Q: The target is a carrier domain-containing protein from Streptomyces: MNEINSVEDLCALIQSRITWARGEEPQTLAPDTPLLESGLLDSLAIMEIVAALDKQAGVELPETEIVAANFRTPLALWAVVQAAPRGAQA

The starting binder is a nanobody: QVQLVESGGGLVQAGGSLRLSCAASGFIFSINVMAWFRRAPGKEREFVAAINWSDGSTYYADSVKGRFTISRDHAKNTVSLQMNSLRPEDTAVYYCAALRLLVSSSSPPEISLYWGQGTRVTVSA

Folding the sequences together gives this model.
Amino acid sequence: MNEINSVEDLCALIQSRITWARGEEPQTLAPDTPLLESGLLDSLAIMEIVAALDKQAGVELPETEIVAANFRTPLALWAVVQAAPRGAQA
Amino acid sequence: QVQLVESGGGLVQAGGSLRLSCAASGFIFSINVMAWFRRAPGKEREFVAAINWSDGSTYYADSVKGRFTISRDHAKNTVSLQMNSLRPEDTAVYYCAALRLLVSSSSPPEISLYWGQGTRVTVSA
Repeated sequence: MNEINSVEDLCALIQSRITWARGEEPQTLAPDTPLLESGLLDSLAIMEIVAALDKQAGVELPETEIVAANFRTPLALWAVVQAAPRGAQA
Repeated sequence: QVQLVESGGGLVQAGGSLRLSCAASGFIFSINVMAWFRRAPGKEREFVAAINWSDGSTYYADSVKGRFTISRDHAKNTVSLQMNSLRPEDTAVYYCAALRLLVSSSSPPEISLYWGQGTRVTVSA
């Protein structure tokens, strides 16, 4: 069971949710890899990533943070993950 | 602005069936995917099933494959979840979700994610 402790862990999580072309090896993602304009993320992948962040990182992203600016690259998403409050801490 | 309203939850015995519905209203053009998530007491939100709105392709969590079926009705702008062979572990509040993703060469990308209020499903032993 892997938790998200680095931007590289987040890159791996994102990579695992992308549907790769038939016969093509999955692309290793860098923190600055474009995700939306490149077409790498589709809508299903985005929903799966949101669910995975809740489960693996204990981070339930607010609806206001589920916007294109935060999904443009792994680094942009990582900044939001780091800033988000971890689960219910009360 | 999209409103999602779930219905069909209730109390059912293990082995039974329920059918959940989610009605979408408001500015629903360009919704790409509709999905069901669930949250059991004291647990994280869990993906259940999704359907691509335009082509009807479906995706299921391993825990529900073969028991749950997601379907859509374009005319009523609804998505349904048929839940068969229910188990106590399926007890949760079930949430409908819809995602709009717009990517074009002529404008910046846009993402909007909408959630319903949830419908409670209780499966008794």

Where do they meet?

A: Every structure and binding outcome here is computed, not measured. The nanobody covers a largely helical patch of the target, where hydrophobic Leu36, Leu44, Ile46, Met47, Ile66 and Phe71 lie alongside Ser43 and acidic Asp42, Asp54, Glu60 and Glu63. Its CDR loops and framework both take part. Numbering is sequential along each chain and follows no antibody scheme.

Q: What does Y114L do to the interaction?

A: Nothing notable; the predicted interaction holds. Tyrosine and leucine at this CDR3 position both only graze the target's Glu63, so the ring seems to contribute little. The starting design stays.

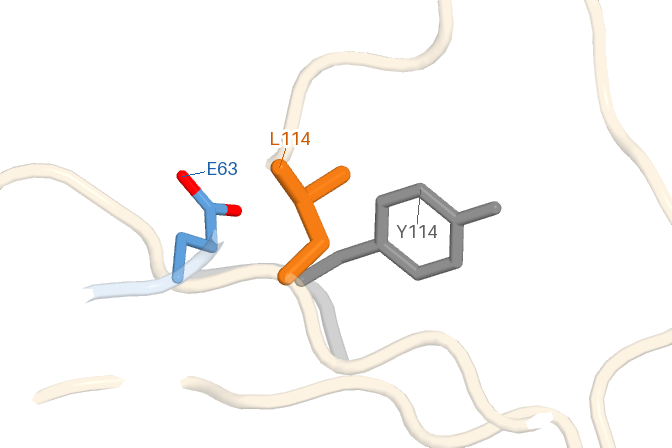
Y114L beside Glu63, with the old side chain gray, the new one orange and the target's residues blue. Only one of the repeated predictions is pictured each time, with dashes for its possible hydrogen bonds; a bond that most other predictions lack is treated as absent in the text.

Q: How does I111N affect binding?

A: Very unfavourably: predicted binding suffers badly. Ile111 in CDR3 nestles among the target's Leu36, Ile46, Ile66, Val67, Ala68 and Phe71. The asparagine variant cannot be placed reliably, but burying a polar amide in such a greasy pocket is probably costly. Ile111 stays.

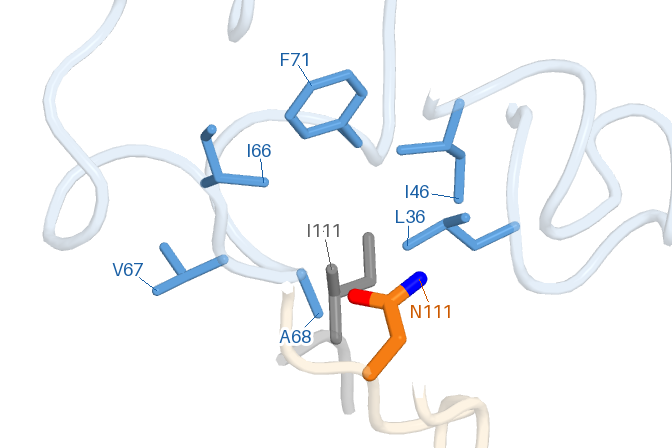
I111N laid onto the earlier design's pose, with the target's Leu36, Ile46, Ile66 and Phe71.

Q: Does the design with Y59W and L101S gain or lose affinity?

A: It loses a great deal of predicted affinity and is dropped. Tyr59 in CDR2 rests on the target's Leu44 and Glu48, and Leu101 in CDR3 on its Asp42 and Ile46. The new binding arrangement is uncertain. Tryptophan's bulk, serine's smaller, polar side chain or both could be responsible.

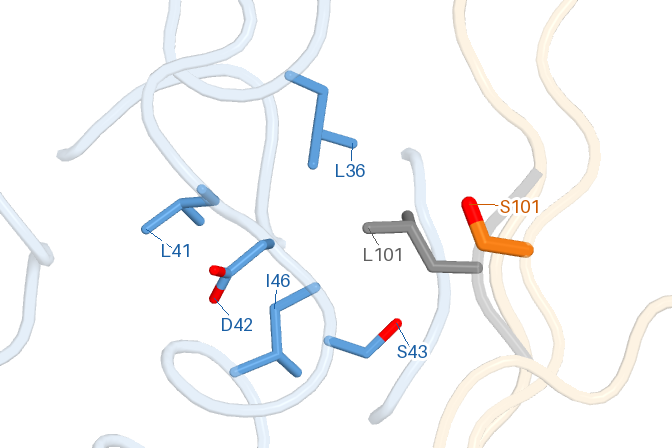
L101S near the target's Asp42, Ser43 and Ile46.

Q: V103R with E110Y: tighter, looser or the same?

A: About the same in the predictions, so neither is kept. In CDR3, Val103 packs against the target's Leu36, whereas arginine hydrogen-bonds to the backbone of its Leu41, perhaps an even trade. Binder position 110 only skims the target's Ala68 either way.

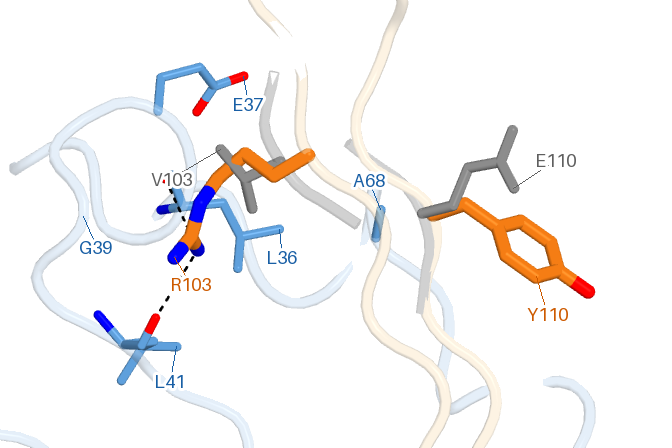
V103R and E110Y with the target's Leu36, Leu41 and Ala68.

Q: What is the verdict on E110D?

A: Neutral; predicted binding is flat. The shorter acid, like glutamate, hardly reaches the target's Ala68, which suggests a peripheral position. The starting design remains the best design so far.

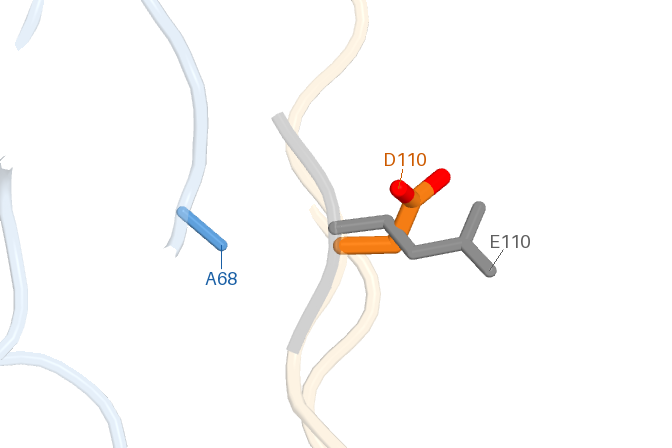
E110D beside the target's Ala68.

Q: What do L101V and I111L do to the interaction?

A: They are predicted to loosen it, and both are dropped. Leu101 normally meets the target's Asp42 and Ile46, while Ile111 fills the neighbouring pocket. The variant has no dependable placement. Both mutations remain hydrophobic, so shape probably matters at one or both positions.

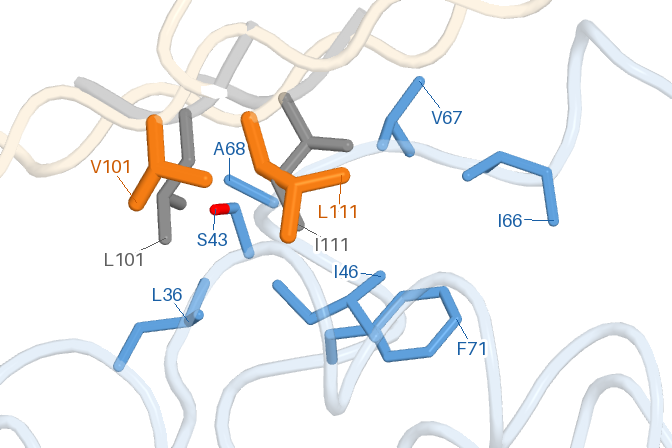
I111L and L101V with the target's Leu36, Ile46, Ile66 and Phe71.

Q: What effect does V33T have on binding?

A: A very favourable one: predicted binding improves greatly. Val33 in CDR1 lies against the target's Ser43 and Met47. Threonine keeps those contacts, packs against Leu44 too, and hydrogen-bonds to Ser43 and the Leu44 backbone. Exchanging a methyl for a hydroxyl apparently satisfies polar groups without adding bulk. This becomes the best design so far.

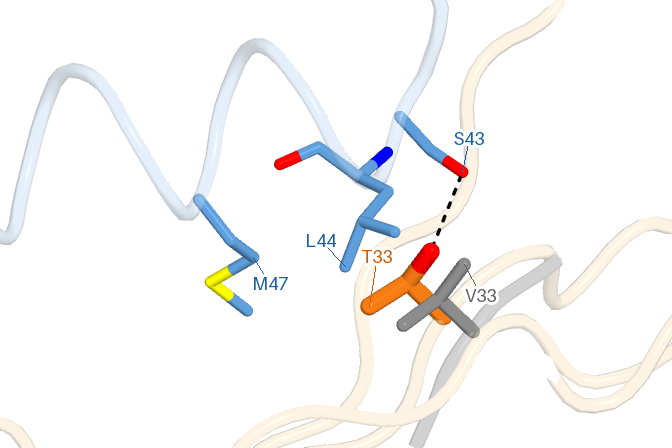
V33T with the target's Ser43, Leu44 and Met47.

Q: Does adding N52M and V103R gain or lose affinity?

A: The design loses predicted affinity, so neither is kept. Met52 in CDR2, like asparagine, only brushes the target around Ser43. Arg103 replaces valine's now faint contacts with a hydrogen bond to the target's Leu41 backbone, but Thr33 stops packing against the target's Leu44. That disturbance may explain the loss, though neither mutation can be singled out.

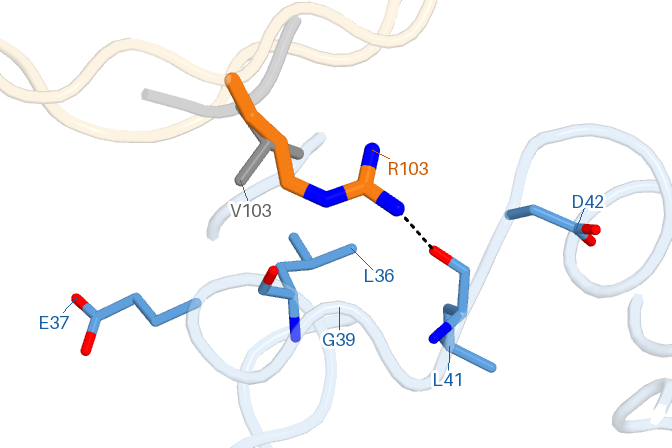
V103R near the target's Leu36, Glu37 and Leu41.

Q: Is binding tighter, looser or the same with L101H and V103W?

A: Much looser, as predicted for this pair, and both are dropped. Leu101 sits against the target's Asp42, Ser43 and Ile46, while Val103 grazes its Leu36 and Glu37. The new rings may fit poorly, but no trustworthy arrangement emerges to show how.

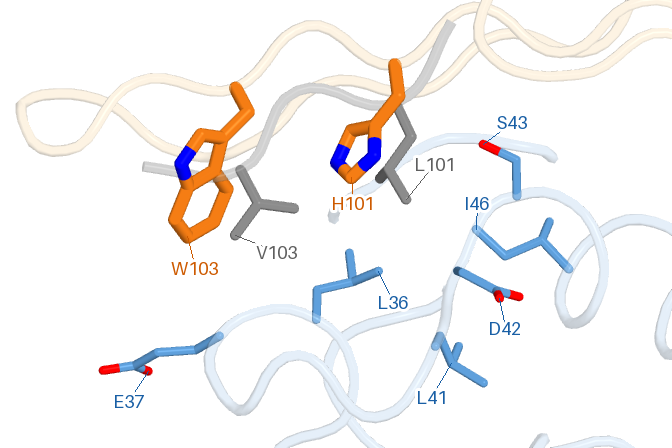
L101H and V103W with the target's Leu36, Glu37, Asp42 and Ile46.

Q: What verdict would you give S57R with A97L?

A: Favourable; predicted binding goes up. Ser57 in CDR2 scarcely meets the target's Leu44, whereas arginine lies along it and forms a salt bridge with nearby Asp42. In CDR3, Leu97 packs against the target's Met47, which alanine hardly reaches. Charge pairing, added packing or both could help, and both mutations join Thr33 in the best design so far.

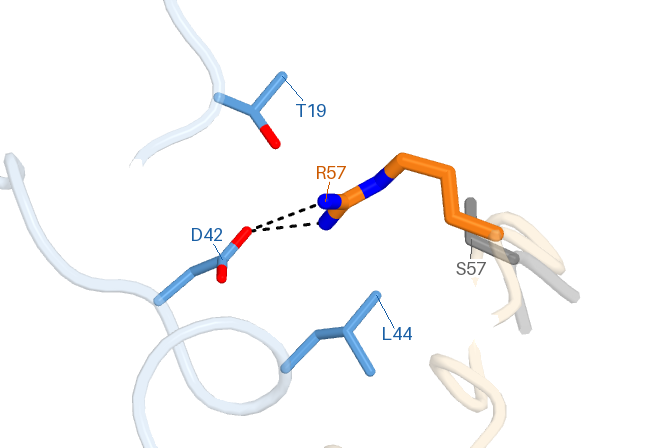
S57R with the target's Thr19, Asp42 and Leu44.

Q: What does T33V do to the interaction now?

A: It loosens the modelled interaction. Valine packs against the target's Ser43, Leu44 and Met47 but cannot make threonine's hydrogen bonds. The binder's Ala35, Phe37 and Phe47 also lose their packing against Met47. The hydroxyl again appears valuable, and Thr33 stays.

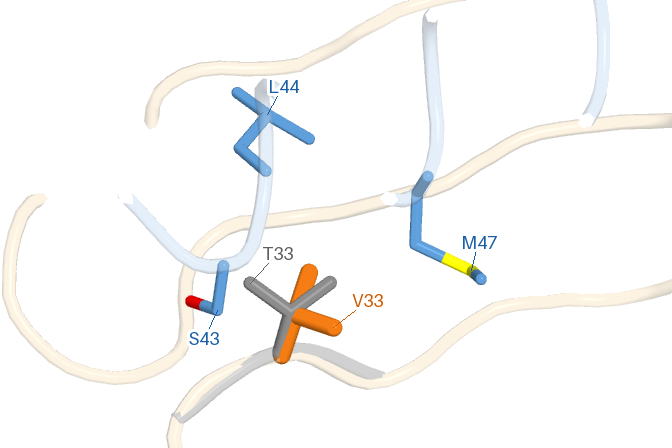
T33V with the target's Ser43, Leu44 and Met47.

Q: How would you characterise T58S with L101K?

A: Unfavourable: predicted binding suffers, and neither is kept. CDR2 position 58 only skims the target's Leu44 with either residue. Lys101 retains leucine's contacts with the target's Asp42 and Ser43, but loses Ile46 and gains no salt bridge. The lost hydrophobic contact seems the likelier cause, though the mutations come together.

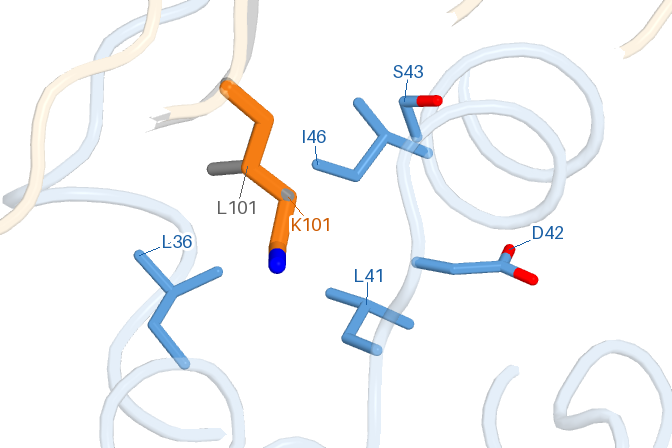
L101K near the target's Asp42, Ser43 and Ile46.

Q: Does the L113T design gain or lose affinity?

A: Neither; predicted affinity is about unchanged. Threonine at this CDR3 position rests against the target's Ile66 as leucine does, so a smaller side chain seems enough for that contact. The mutation is not carried forward.

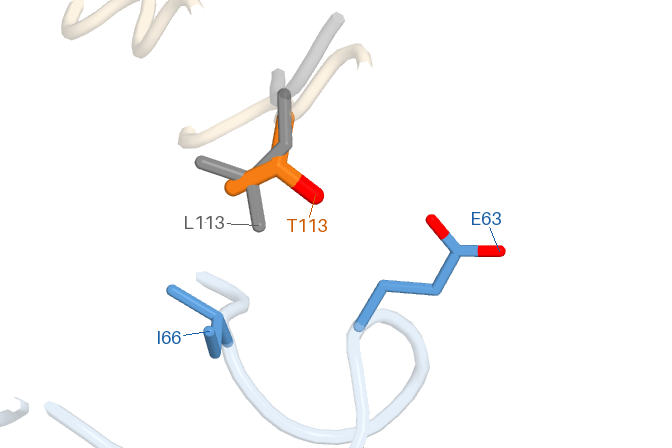
L113T with the target's Glu63 and Ile66.

Q: L97A with L113F: tighter, looser or the same?

A: Tighter, the predictions say. Returning to Ala97 gives up a contact with the target's Met47, but Phe113 extends beyond leucine's partner Ile66 to reach Met47 and Glu63. The binder's Thr33 and Ile111 also regain the target's Met47 and Leu36, respectively. The ring may use room that Leu97 vacates, so credit goes to the pair. This is now the best design so far.

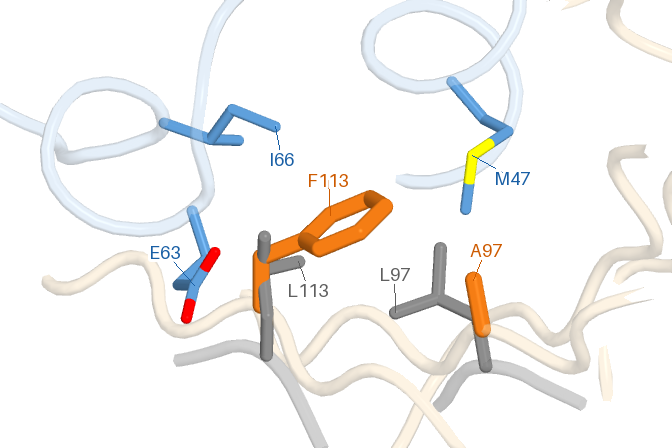
L113F and L97A with the target's Met47, Glu63 and Ile66.

Q: What is your verdict on A35N?

A: Strongly unfavourable; predicted binding falls steeply. Both residues at this CDR1 position touch the target's Met47, but with asparagine, the binder's Thr33 and Trp115 lose their packing against the target's Leu44 and Glu63, respectively. A larger, polar group probably crowds the methionine and shifts the interface. Ala35 stays.

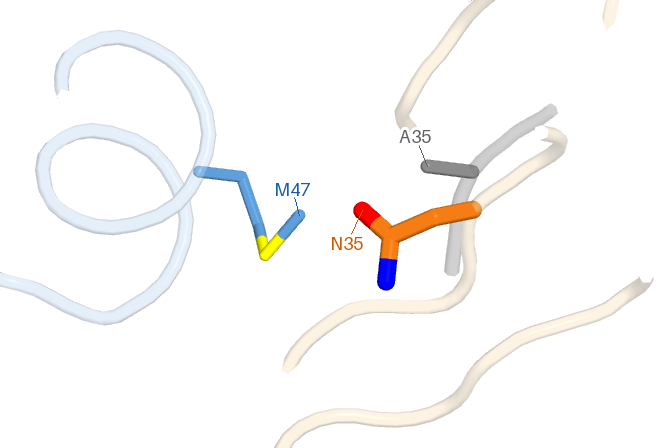
A35N beside the target's Met47.

Q: What do R57A and I111F do to the interaction?

A: They loosen it greatly in the predictions and are dropped. Ala57 loses arginine's salt bridge to the target's Asp42 and its contact with Leu44. Phe111 meets the same pocket residues as isoleucine, yet the binder's Leu99 and Phe113 lose their packing against the target's Met47 and Glu63, respectively. Lost charge pairing and an overfilled pocket could both contribute.

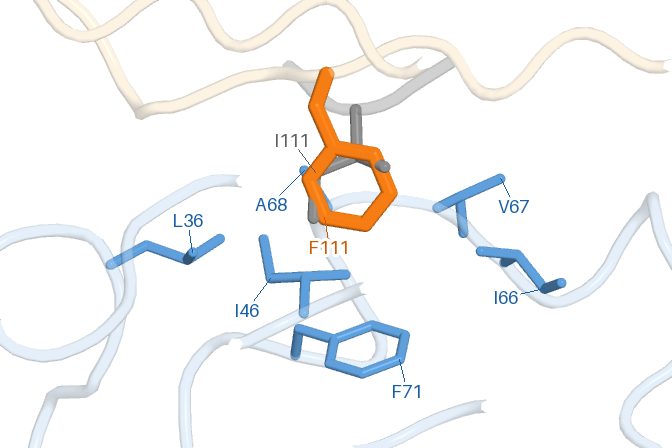
I111F among the target's Leu36, Ile46, Ile66 and Phe71.

Q: Does the design with P109I and I111W gain or lose affinity?

A: It loses much of its predicted affinity and is not kept. In CDR3, Ile109 retains proline's contacts with the target's Leu36 and Glu37 and adds Arg72. Trp111 keeps the pocket contacts and hydrogen-bonds to the target's Ile66 backbone. However, the binder's Leu99, Leu101 and Phe113 stop packing against the target's Met47, Ile46 and Glu63, respectively. Tryptophan's bulk or the loss of proline's rigidity may distort the loop.

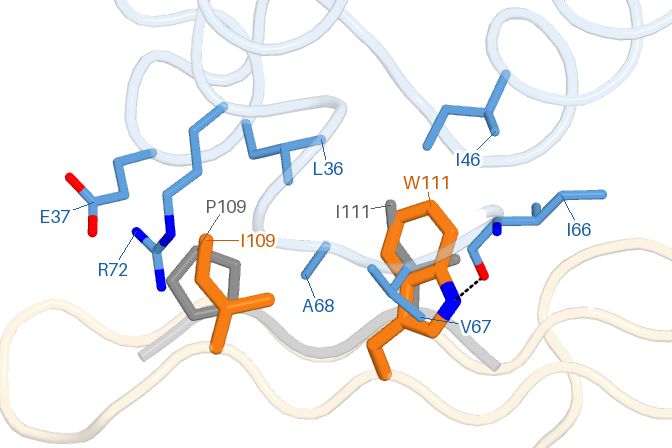
I111W and P109I with the target's Leu36, Glu37, Ile66 and Arg72.

Q: Which design is best overall?

A: The one carrying V33T, S57R and L113F: QVQLVESGGGLVQAGGSLRLSCAASGFIFSINTMAWFRRAPGKEREFVAAINWSDGRTYYADSVKGRFTISRDHAKNTVSLQMNSLRPEDTAVYYCAALRLLVSSSSPPEISFYWGQGTRVTVSA

It is predicted to bind far better than the starting design, with a confidently modelled interface.

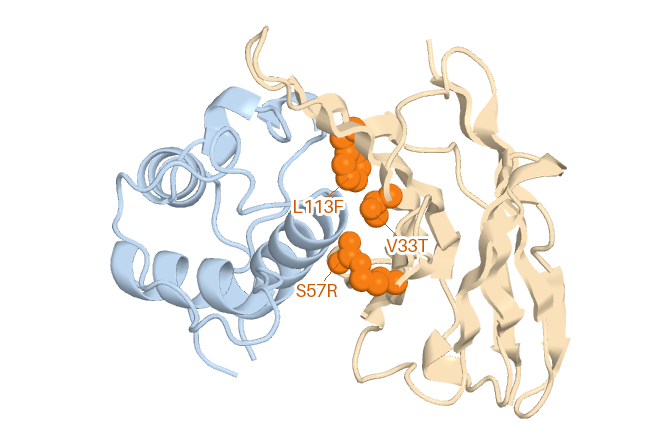
The whole final complex, with the target pale blue, the binder pale orange and the side chains that differ from the start as orange spheres.

Q: What does this target want from a binder?

A: The predictions favour a closely fitted hydrophobic core with well-placed polar partners. In CDR3, that means Ile111 in the pocket lined by the target's Leu36, Ile46, Ile66 and Phe71, with Leu99 and Leu101 covering its Ile46. Phe113, paired with a small Ala97, spans the target's Met47 and Ile66.

In CDR1, they favour Thr33, whose hydroxyl serves the target's Ser43 and Leu44 backbone, and a small Ala35 against its Met47. Arginines complement the target's acids: Arg57 pairs with Asp42, and the framework's Arg39 and Arg45 with Glu60 and Asp54.

The clearest thing to avoid is a polar amide at binder position 35 or 111. Every design replacing Leu101 or Ile111 is also predicted to bind worse, though most carry a second mutation. Binder positions 110 and 114 appear tolerant. Extra bulk seems to pay only where the core packing around it survives.